Q: The target is the bacterial NIF system FeS cluster assembly NifU C-terminal domain-containing protein.

Target sequence: MSAFDDLLDDLERRLAEVQELDPAARASVFSMLDGVDALHRHALERLGALLGPEGRERLRAGDPAVAWLFEAYAVGVDERAAAEAALEAVRPYLHSHGGDVAVVDAHGGVVRVRLSGACSGCTASTVTLRRGVEEALREGLPGFAAMEVEEDLAPAHPPPGPTLLQIESYVPPAGGSGPPRVP

Starting minibinder sequence: DDDDRVVYKSLFFLYKLRIERYAERNPANGANDEKVRKLRELFEKYWSRGEFTKSAFKEFKREFRSILNDSQ

Here is the predicted structure of the unmutated complex.
Amino acid sequence: MSAFDDLLDDLERRLAEVQELDPAARASVFSMLDGVDALHRHALERLGALLGPEGRERLRAGDPAVAWLFEAYAVGVDERAAAEAALEAVRPYLHSHGGDVAVVDAHGGVVRVRLSGACSGCTASTVTLRRGVEEALREGLPGFAAMEVEEDLAPAHPPPGPTLLQIESYVPPAGGSGPPRVP
Amino acid sequence: DDDDRVVYKSLFFLYKLRIERYAERNPANGANDEKVRKLRELFEKYWSRGEFTKSAFKEFKREFRSILNDSQ
């Protein structure tokens, strides 16, 4: 049994002790851990930049702990590109239901998406499709925190069924767009 | 292979840390309490078993994802 194996057992026990602290003390511990993670993220971002894309891939492929570390700290990850890649797995499902998704912005773990077709509106199938999109992002984007739907700021398109009375009102989208976002 | 075991044991622990951070950042309510309980039980199942392999970790990650994404 290695000394590092013993350290892991000790860390697990210490984490259980943290859970027994009063809420203010526990929050302070997790705030400290968040700060240490921020220090490591900063250093790892610089390391990733120095390695370049080929160096990052070589190290990631060579060791599962390094692969996990790079994933956990989003080393060399273009968040927008990673969000697009994560959504590719769900797009065939969305398309088969008459919907689609576009990434508007991805910053600090928050991904803004625009949903279209069956993915927009207020139907039960819309809820299921939106949940699938969020699940795909949570699984595929390191550091995913939240999804924001841009369509929540504008009215949904009306349902395609002309023989059904509309339960939801259609309101035309507001004109114009804001300036381009910087990543 | 001892290096591999320690690597996967490390990854299990880091997921335990993710669980406890999730619990700290998400105020108690019925749905979040249920998810946290299930995630803690899942971790305990694998941690107490002591089998820290690639296949065990892959299986754990799949179950972890299933619990986390369960609505209600």
């Amino acid at each position: 049994m290695s000394a590092f194996d013993d350290l892991l057992d000790d860390l697990e026990r210490r984490l259980a002790e943290v859970q027994e602290l009063d809420p203010a003390a526990r929050a302070s511990v997790f705030s400290m851990l968040d700060g240490v993670d921020a220090l490591h993220r900063h250093a790892l971002e610089r390391l990733g930049a120095l390695l370049g894309p080929e160096g990052r891939e070589r190290l990631r492929a060579g060791d599962p702990a390094v692969a996990w570390l790079f994933e956990a700290y989003a080393v060399g990850v273009d968040e927008r590109a990673a969000a697009e890649a994560a959504l590719e797995a769900v797009r065939p499902y969305l398309h088969s239901h008459g919907g689609d998704v576009a990434v508007v912005d991805a910053h600090g773990g928050v991904v803004r998406v625009r949903l279209s077709g069956a993915c927009s509106g207020c139907t039960a199938s819309t809820v299921t499709l939106r949940r699938g999109v969020e699940e795909a992002l949570r699984e595929g984007l390191p550091g995913f925190a939240a999804m924001e739907v841009e369509e929540d700021l504008a009215p949904a398109h009306p349902p395609p069924g002309p023989t059904l009375l509309q339960i939801e009102s259609y309101v035309p989208p507001a004109g114009g767009s804001g300036p381009p976002r910087v990543p | 292979d001892d290096d591999d075991r320690v690597v996967y044991k490390s990854l299990f622990f880091l997921y335990k840390l993710r669980i406890e951070r999730y619990a700290e950042r998400n105020p108690a309510n019925g749905a979040n309490d249920e998810k946290v309980r299930k995630l803690r039980e899942l971790f305990e199942k694998y941690w107490s078993r002591g089998e820290f392999t690639k296949s065990a970790f892959k299986e754990f990650k799949r179950e972890f994802r299933s619990i986390l994404n369960d609505s209600q």

A: All structures and binding changes described here are computational predictions, not observations.

Q: What impact does V6L have on the binder's binding strength?

A: Predicted binding strength decreases. In the binder's first helix, V6 rests against target F4, whereas leucine meets target D5 and the binder shifts. The longer side chain may fit poorly beside F4. The starting design remains the template for further substitutions.

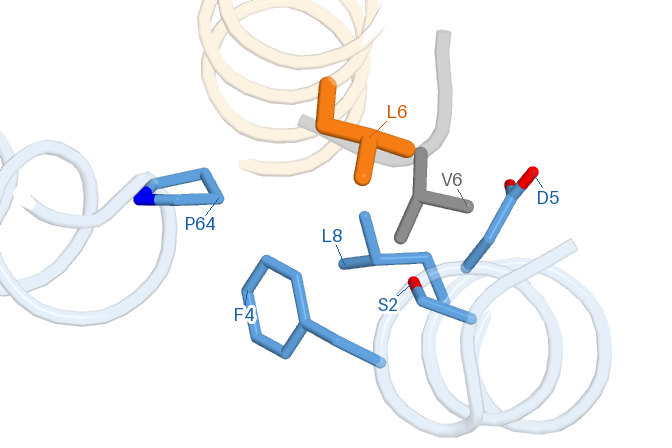
V6L near target F4, D5 and L8, with the old side chain gray, the new one orange and target residues blue. Each close-up shows one of several predicted models, with close polar atoms joined by dashes; only those that persist from model to model count as bonds in the text.

Q: How would you characterise the outcome of V6D?

A: Binding is predicted to be impaired. Aspartate keeps the contact with target F4 and hydrogen bonds to target S2, but sits near the target's negative D5. Repulsion probably outweighs the new bond, and valine stays.

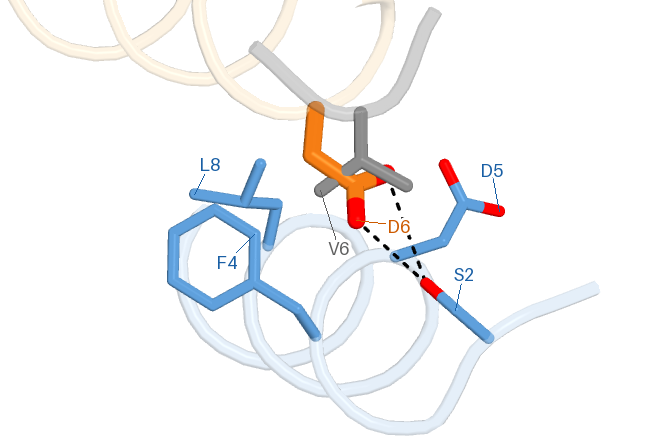
V6D beside target S2, F4, D5 and L8.

Q: Does L14R leave affinity intact?

A: Predicted affinity actually increases. Like leucine, arginine at this first-helix position lies against target W68, but it also hydrogen bonds to target Y73 as the pose adjusts. Its long stem seems to preserve the packing while its tip reaches a polar partner. This candidate becomes the template.

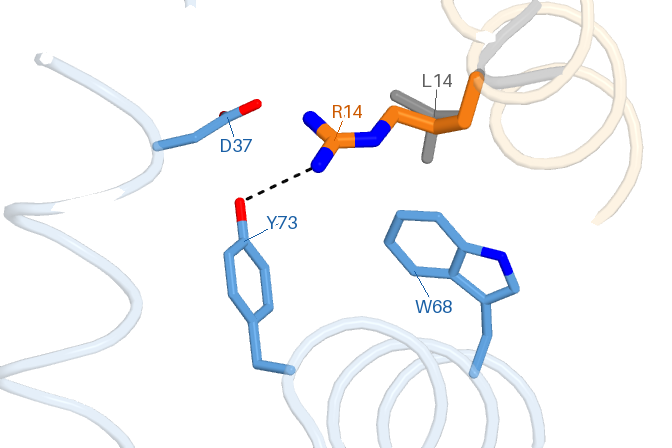
L14R with target D37, W68 and Y73.

Q: What does D3N do to binding strength?

A: Computed binding strength is essentially unaffected. Neither residue, at the start of the first helix, holds a lasting contact with the target, which may explain why the charge matters little. D3 is retained.

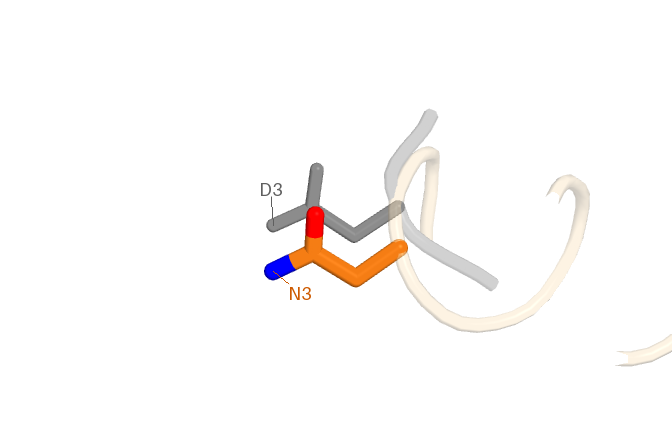
D3N, with no target residue near enough to draw.

Q: What is the binding outcome of L11D?

A: Modelled binding is about unchanged. Binder L11 trades its packing against target W68 for a hydrogen bond. Elsewhere, binder V7 gains contact with W68, while binder R21 loses its salt bridge to target D37. These changes may cancel, and the template keeps leucine.

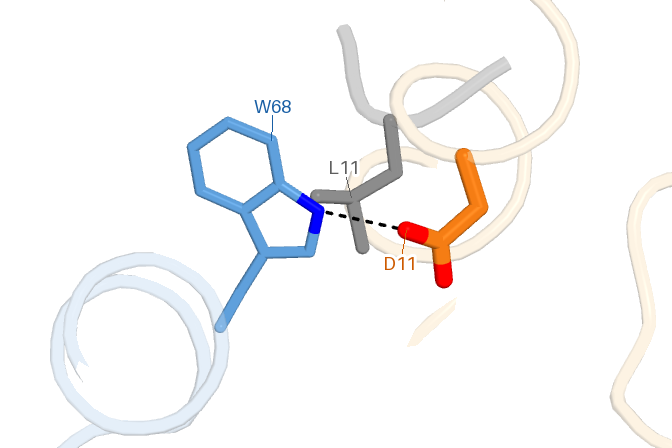
L11D next to target W68.

Q: Is affinity preserved with S10G, L17M and R18Q together?

A: It is predicted to rise. Along the first helix, S10 touched target L8, while glycine makes a backbone hydrogen bond to target W68. Methionine keeps leucine's contact with target L15, and position 18 goes from grazing target R138 to resting on target L164.

In the shifted pose, binder V7 and L11 gain contacts with target W68 and A72 respectively, though binder R21 loses its bridge to target D37. Glycine may let the helix settle closer, but no substitution can take the credit alone. All three enter the template.

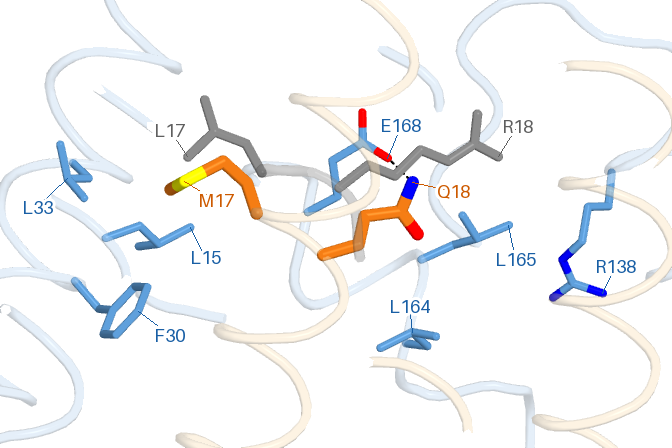
R18Q and L17M among target L15, F30, R138 and L164.

Q: How does R21Q affect binding strength?

A: Predicted strength falls. Binder R21 lies against target F30 and I167 and forms a salt bridge with target D34. Glutamine offers only a hydrogen bond to D34, suggesting that arginine's reach and charge are useful here. R21 stays.

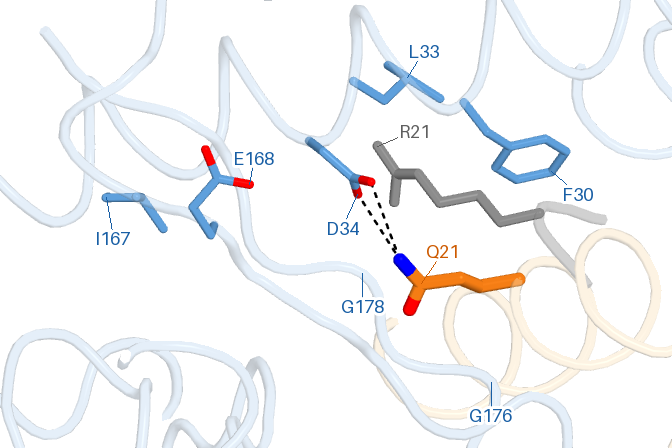
R21Q near target F30, D34 and I167.

Q: Characterise the outcome of K9A, R21S and L39I.

A: Predicted binding is greatly impaired. Binder K9 formed salt bridges to target D5 and D9, whereas alanine only brushes the surface. Serine still touches target F30 but reduces the bridge with target D34 to a hydrogen bond. Position 39, in the binder's second helix, has no stable contact either way. Losing charge pairs at two separate points along the first helix is the likely cost, and the candidate is dropped.

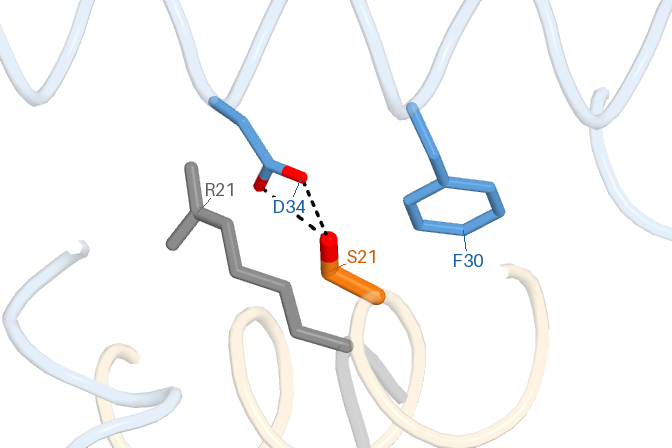
R21S by target F30 and D34, with the old binder overlaid on the new pose.

Q: Do I19V, E20P and Y22Q leave affinity intact?

A: No, predicted affinity drops sharply, and the binder cannot be placed reliably on the target. Binder E20 had touched target L15, Q19 and F30, while binder I19 and Y22 had no consistent contacts. Proline lacks the backbone hydrogen that a helix needs and may disrupt this one, but there are no dependable new contacts to confirm that. The template stands.

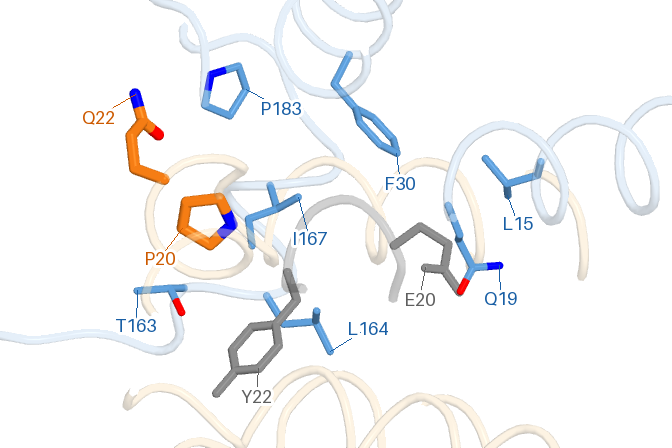
E20P and Y22Q overlaid on the earlier pose, near target L15, Q19, F30 and L164.

Q: What is the impact of R25K?

A: Expected binding strength is about the same. Binder R25, late in the first helix, forms a salt bridge with target D34, while lysine only skims target T163. The loss may be tolerable because binder R21 also pairs with D34. R25 is kept.

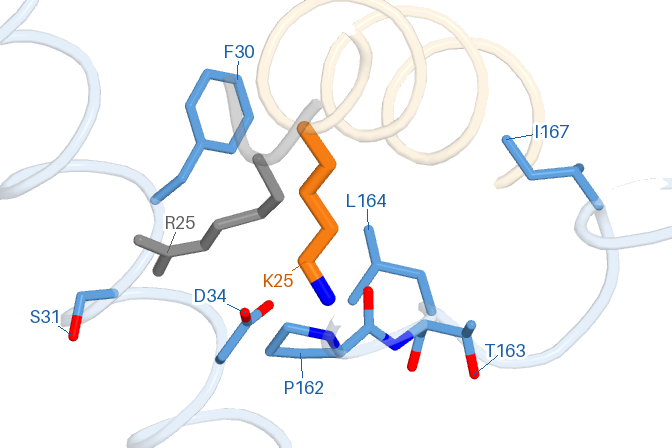
R25K near target F30, D34 and T163.

Q: How does binding fare with E20L, R21Q and N26H?

A: It is impaired in the prediction. Leucine keeps glutamate's contacts with target L15, Q19 and F30, and binder loop position 26 has no steady partner before or after. Glutamine replaces the salt bridge to target D34 with a hydrogen bond, while binder K16 leaves target L15 to pair with target E12. R21Q is a plausible cause, since it is unfavorable alone. None of these is carried forward.

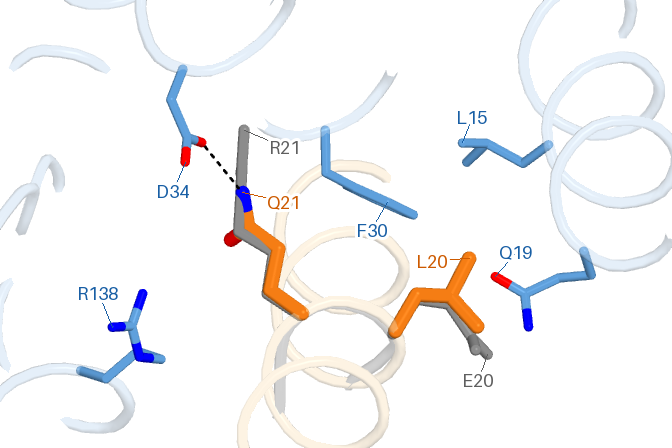
R21Q and E20L near target L15, Q19, F30 and D34, with the old binder overlaid on the new pose.

Q: Is affinity maintained with M17F, E20Q and E24F?

A: No, computed affinity drops steeply. Position 17 still touches target L15, but binder positions 20, 21 and 24 all lose contact with target F30. Phenylalanine at 24 also gives up a salt bridge to target R26 and a hydrogen bond to the backbone of target A27, merely resting against A27. This end of the helix appears to lose its anchoring, and the template is unchanged.

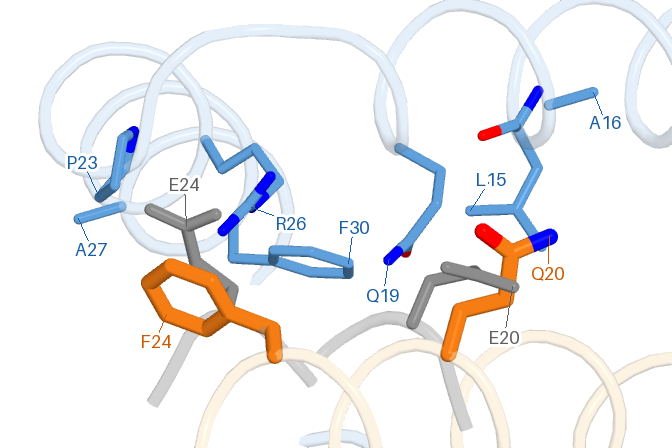
E20Q and E24F facing target Q19, R26, A27 and F30.

Q: What effect does E24P have on binding strength?

A: Modelled strength decreases. Glutamate's contacts with target R26, A27 and F30 give way to a backbone hydrogen bond to R26 in a shifted pose. The lost charge pair and packing probably matter, and proline may also strain the helix. E24 stays.

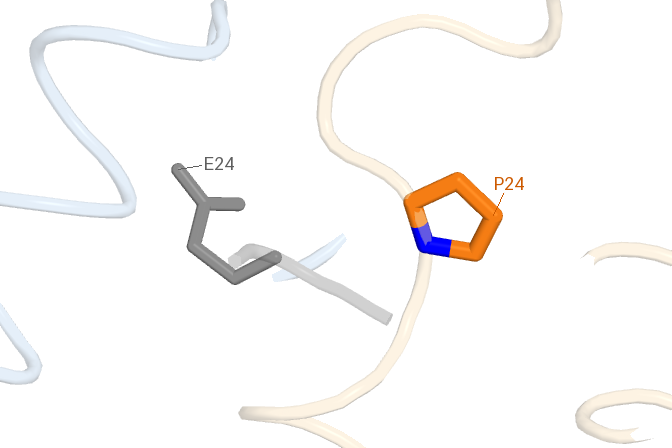
E24P, with the old binder overlaid on the new pose and no target residue near enough to draw.

Q: What is the outcome of G10A, E20A and F43I?

A: Predicted binding is impaired. Alanine at 10 touches target F4 and L8 instead of bonding to target W68, and binder L11 loses target A72. Alanine at 20 keeps target F30 but loses target L15 and Q19. In the second helix, isoleucine lacks F43's contact with target E12. Any of these losses could contribute, and the candidate is set aside.

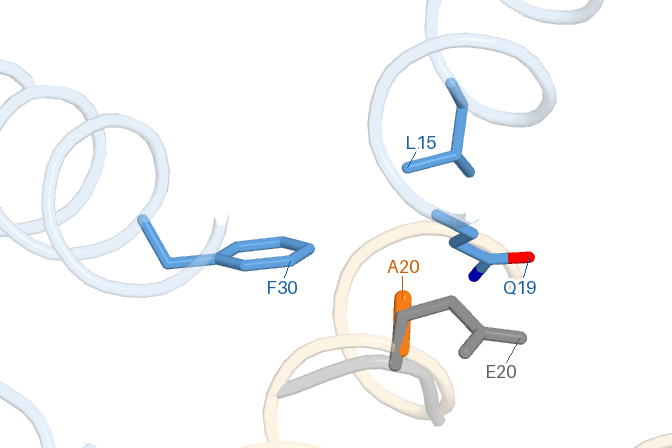
E20A near target L15, Q19 and F30, with the old binder overlaid on the new pose.

Q: Does F13Y leave affinity intact?

A: Yes, predicted affinity is roughly intact. Both rings, midway along the first helix, lie against target L8, L11 and E12, although tyrosine loses target L15. The shared aromatic packing seems sufficient. The template keeps F13.

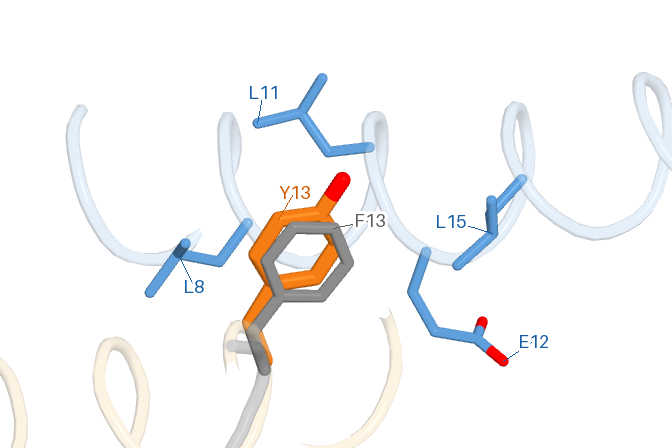
F13Y against target L8, L11, E12 and L15.

Q: How do G10I, Y22W and W47H affect binding strength?

A: Predicted strength decreases greatly, and no reliable bound arrangement emerges. In the template, G10 bonds to target W68, Y22 has no persistent contact, and W47, on the second helix, covers target L8 and E12. Crowding at 10 or a smaller ring at 47 could be responsible, but the contacts cannot settle it. None is kept.

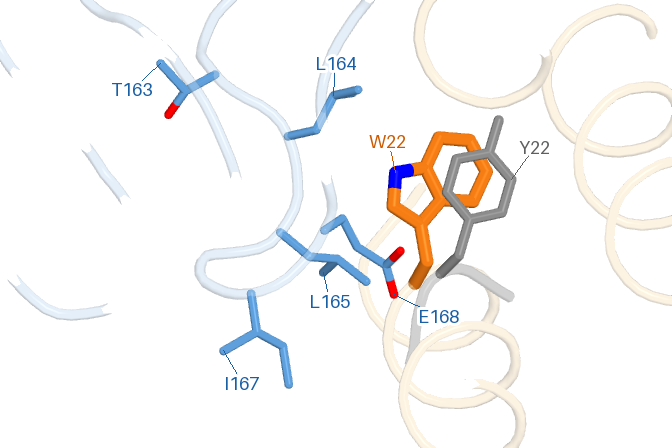
Y22W near target T163, L164 and I167.

Q: How would you characterise V7I?

A: Binding is predicted to improve. Early in the first helix, V7 touches target P64, A67 and W68. Isoleucine keeps P64 and A67 but loses W68, while binder V6 gains target A65. The slightly larger side chain may seat this turn more snugly, though the contacts explain the gain only partly. I7 joins the template.

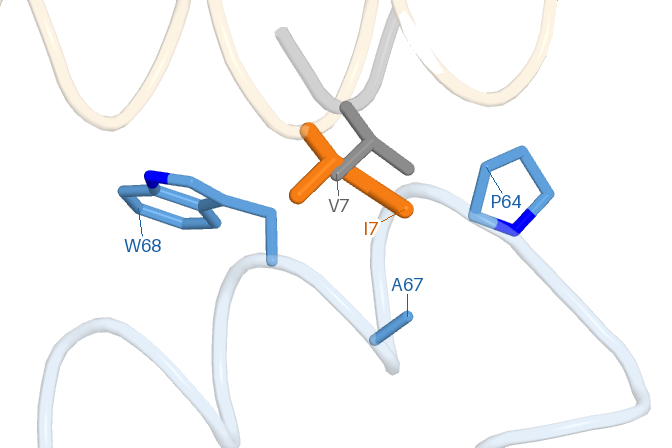
V7I beside target P64, A67 and W68.

Q: Which design is best overall?

A: The one carrying V7I, S10G, L14R, L17M and R18Q, which is predicted to bind far better than the start, with a confidently modelled interface.

Its sequence: DDDDRVIYKGLFFRYKMQIERYAERNPANGANDEKVRKLRELFEKYWSRGEFTKSAFKEFKREFRSILNDSQ

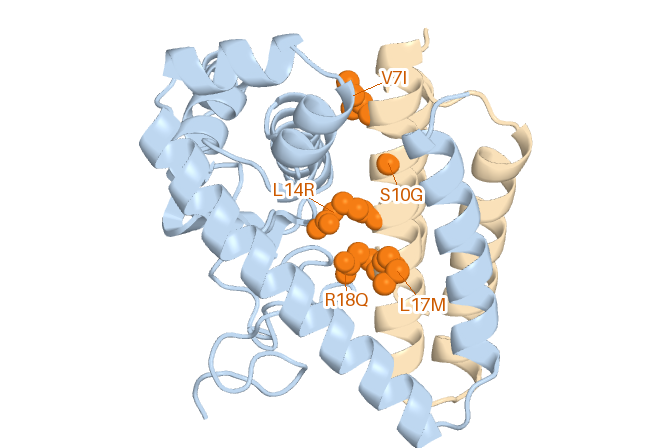
The final complex, with the target pale blue, the binder pale orange and side chains that differ from the start as orange spheres.

Q: What does this target want from a binder?

A: The predictions favor an interface carried mainly by the first helix. Binder V6 and I7 supply compact branched side chains around target F4 and P64. An aromatic ring at binder 13 covers target L8, L11 and E12, supported by second-helix F43 and W47, while binder M17 and E20 meet target L15 and F30. Near target W68, arginine is favored over leucine at binder 14, where it finally pairs with target D37. Glycine appears to suit binder 10, though that position is never changed alone.

The predictions also favor complementary charges: binder K9 with target D5 and D9, binder R21 with target D34, and binder E24 with target R26. They disfavor leucine or aspartate at binder 6, shorter neutral residues at 21 and proline in the first helix. On the less certain evidence of combined substitutions, they also discourage adding bulk at 10 or removing the charge at 9.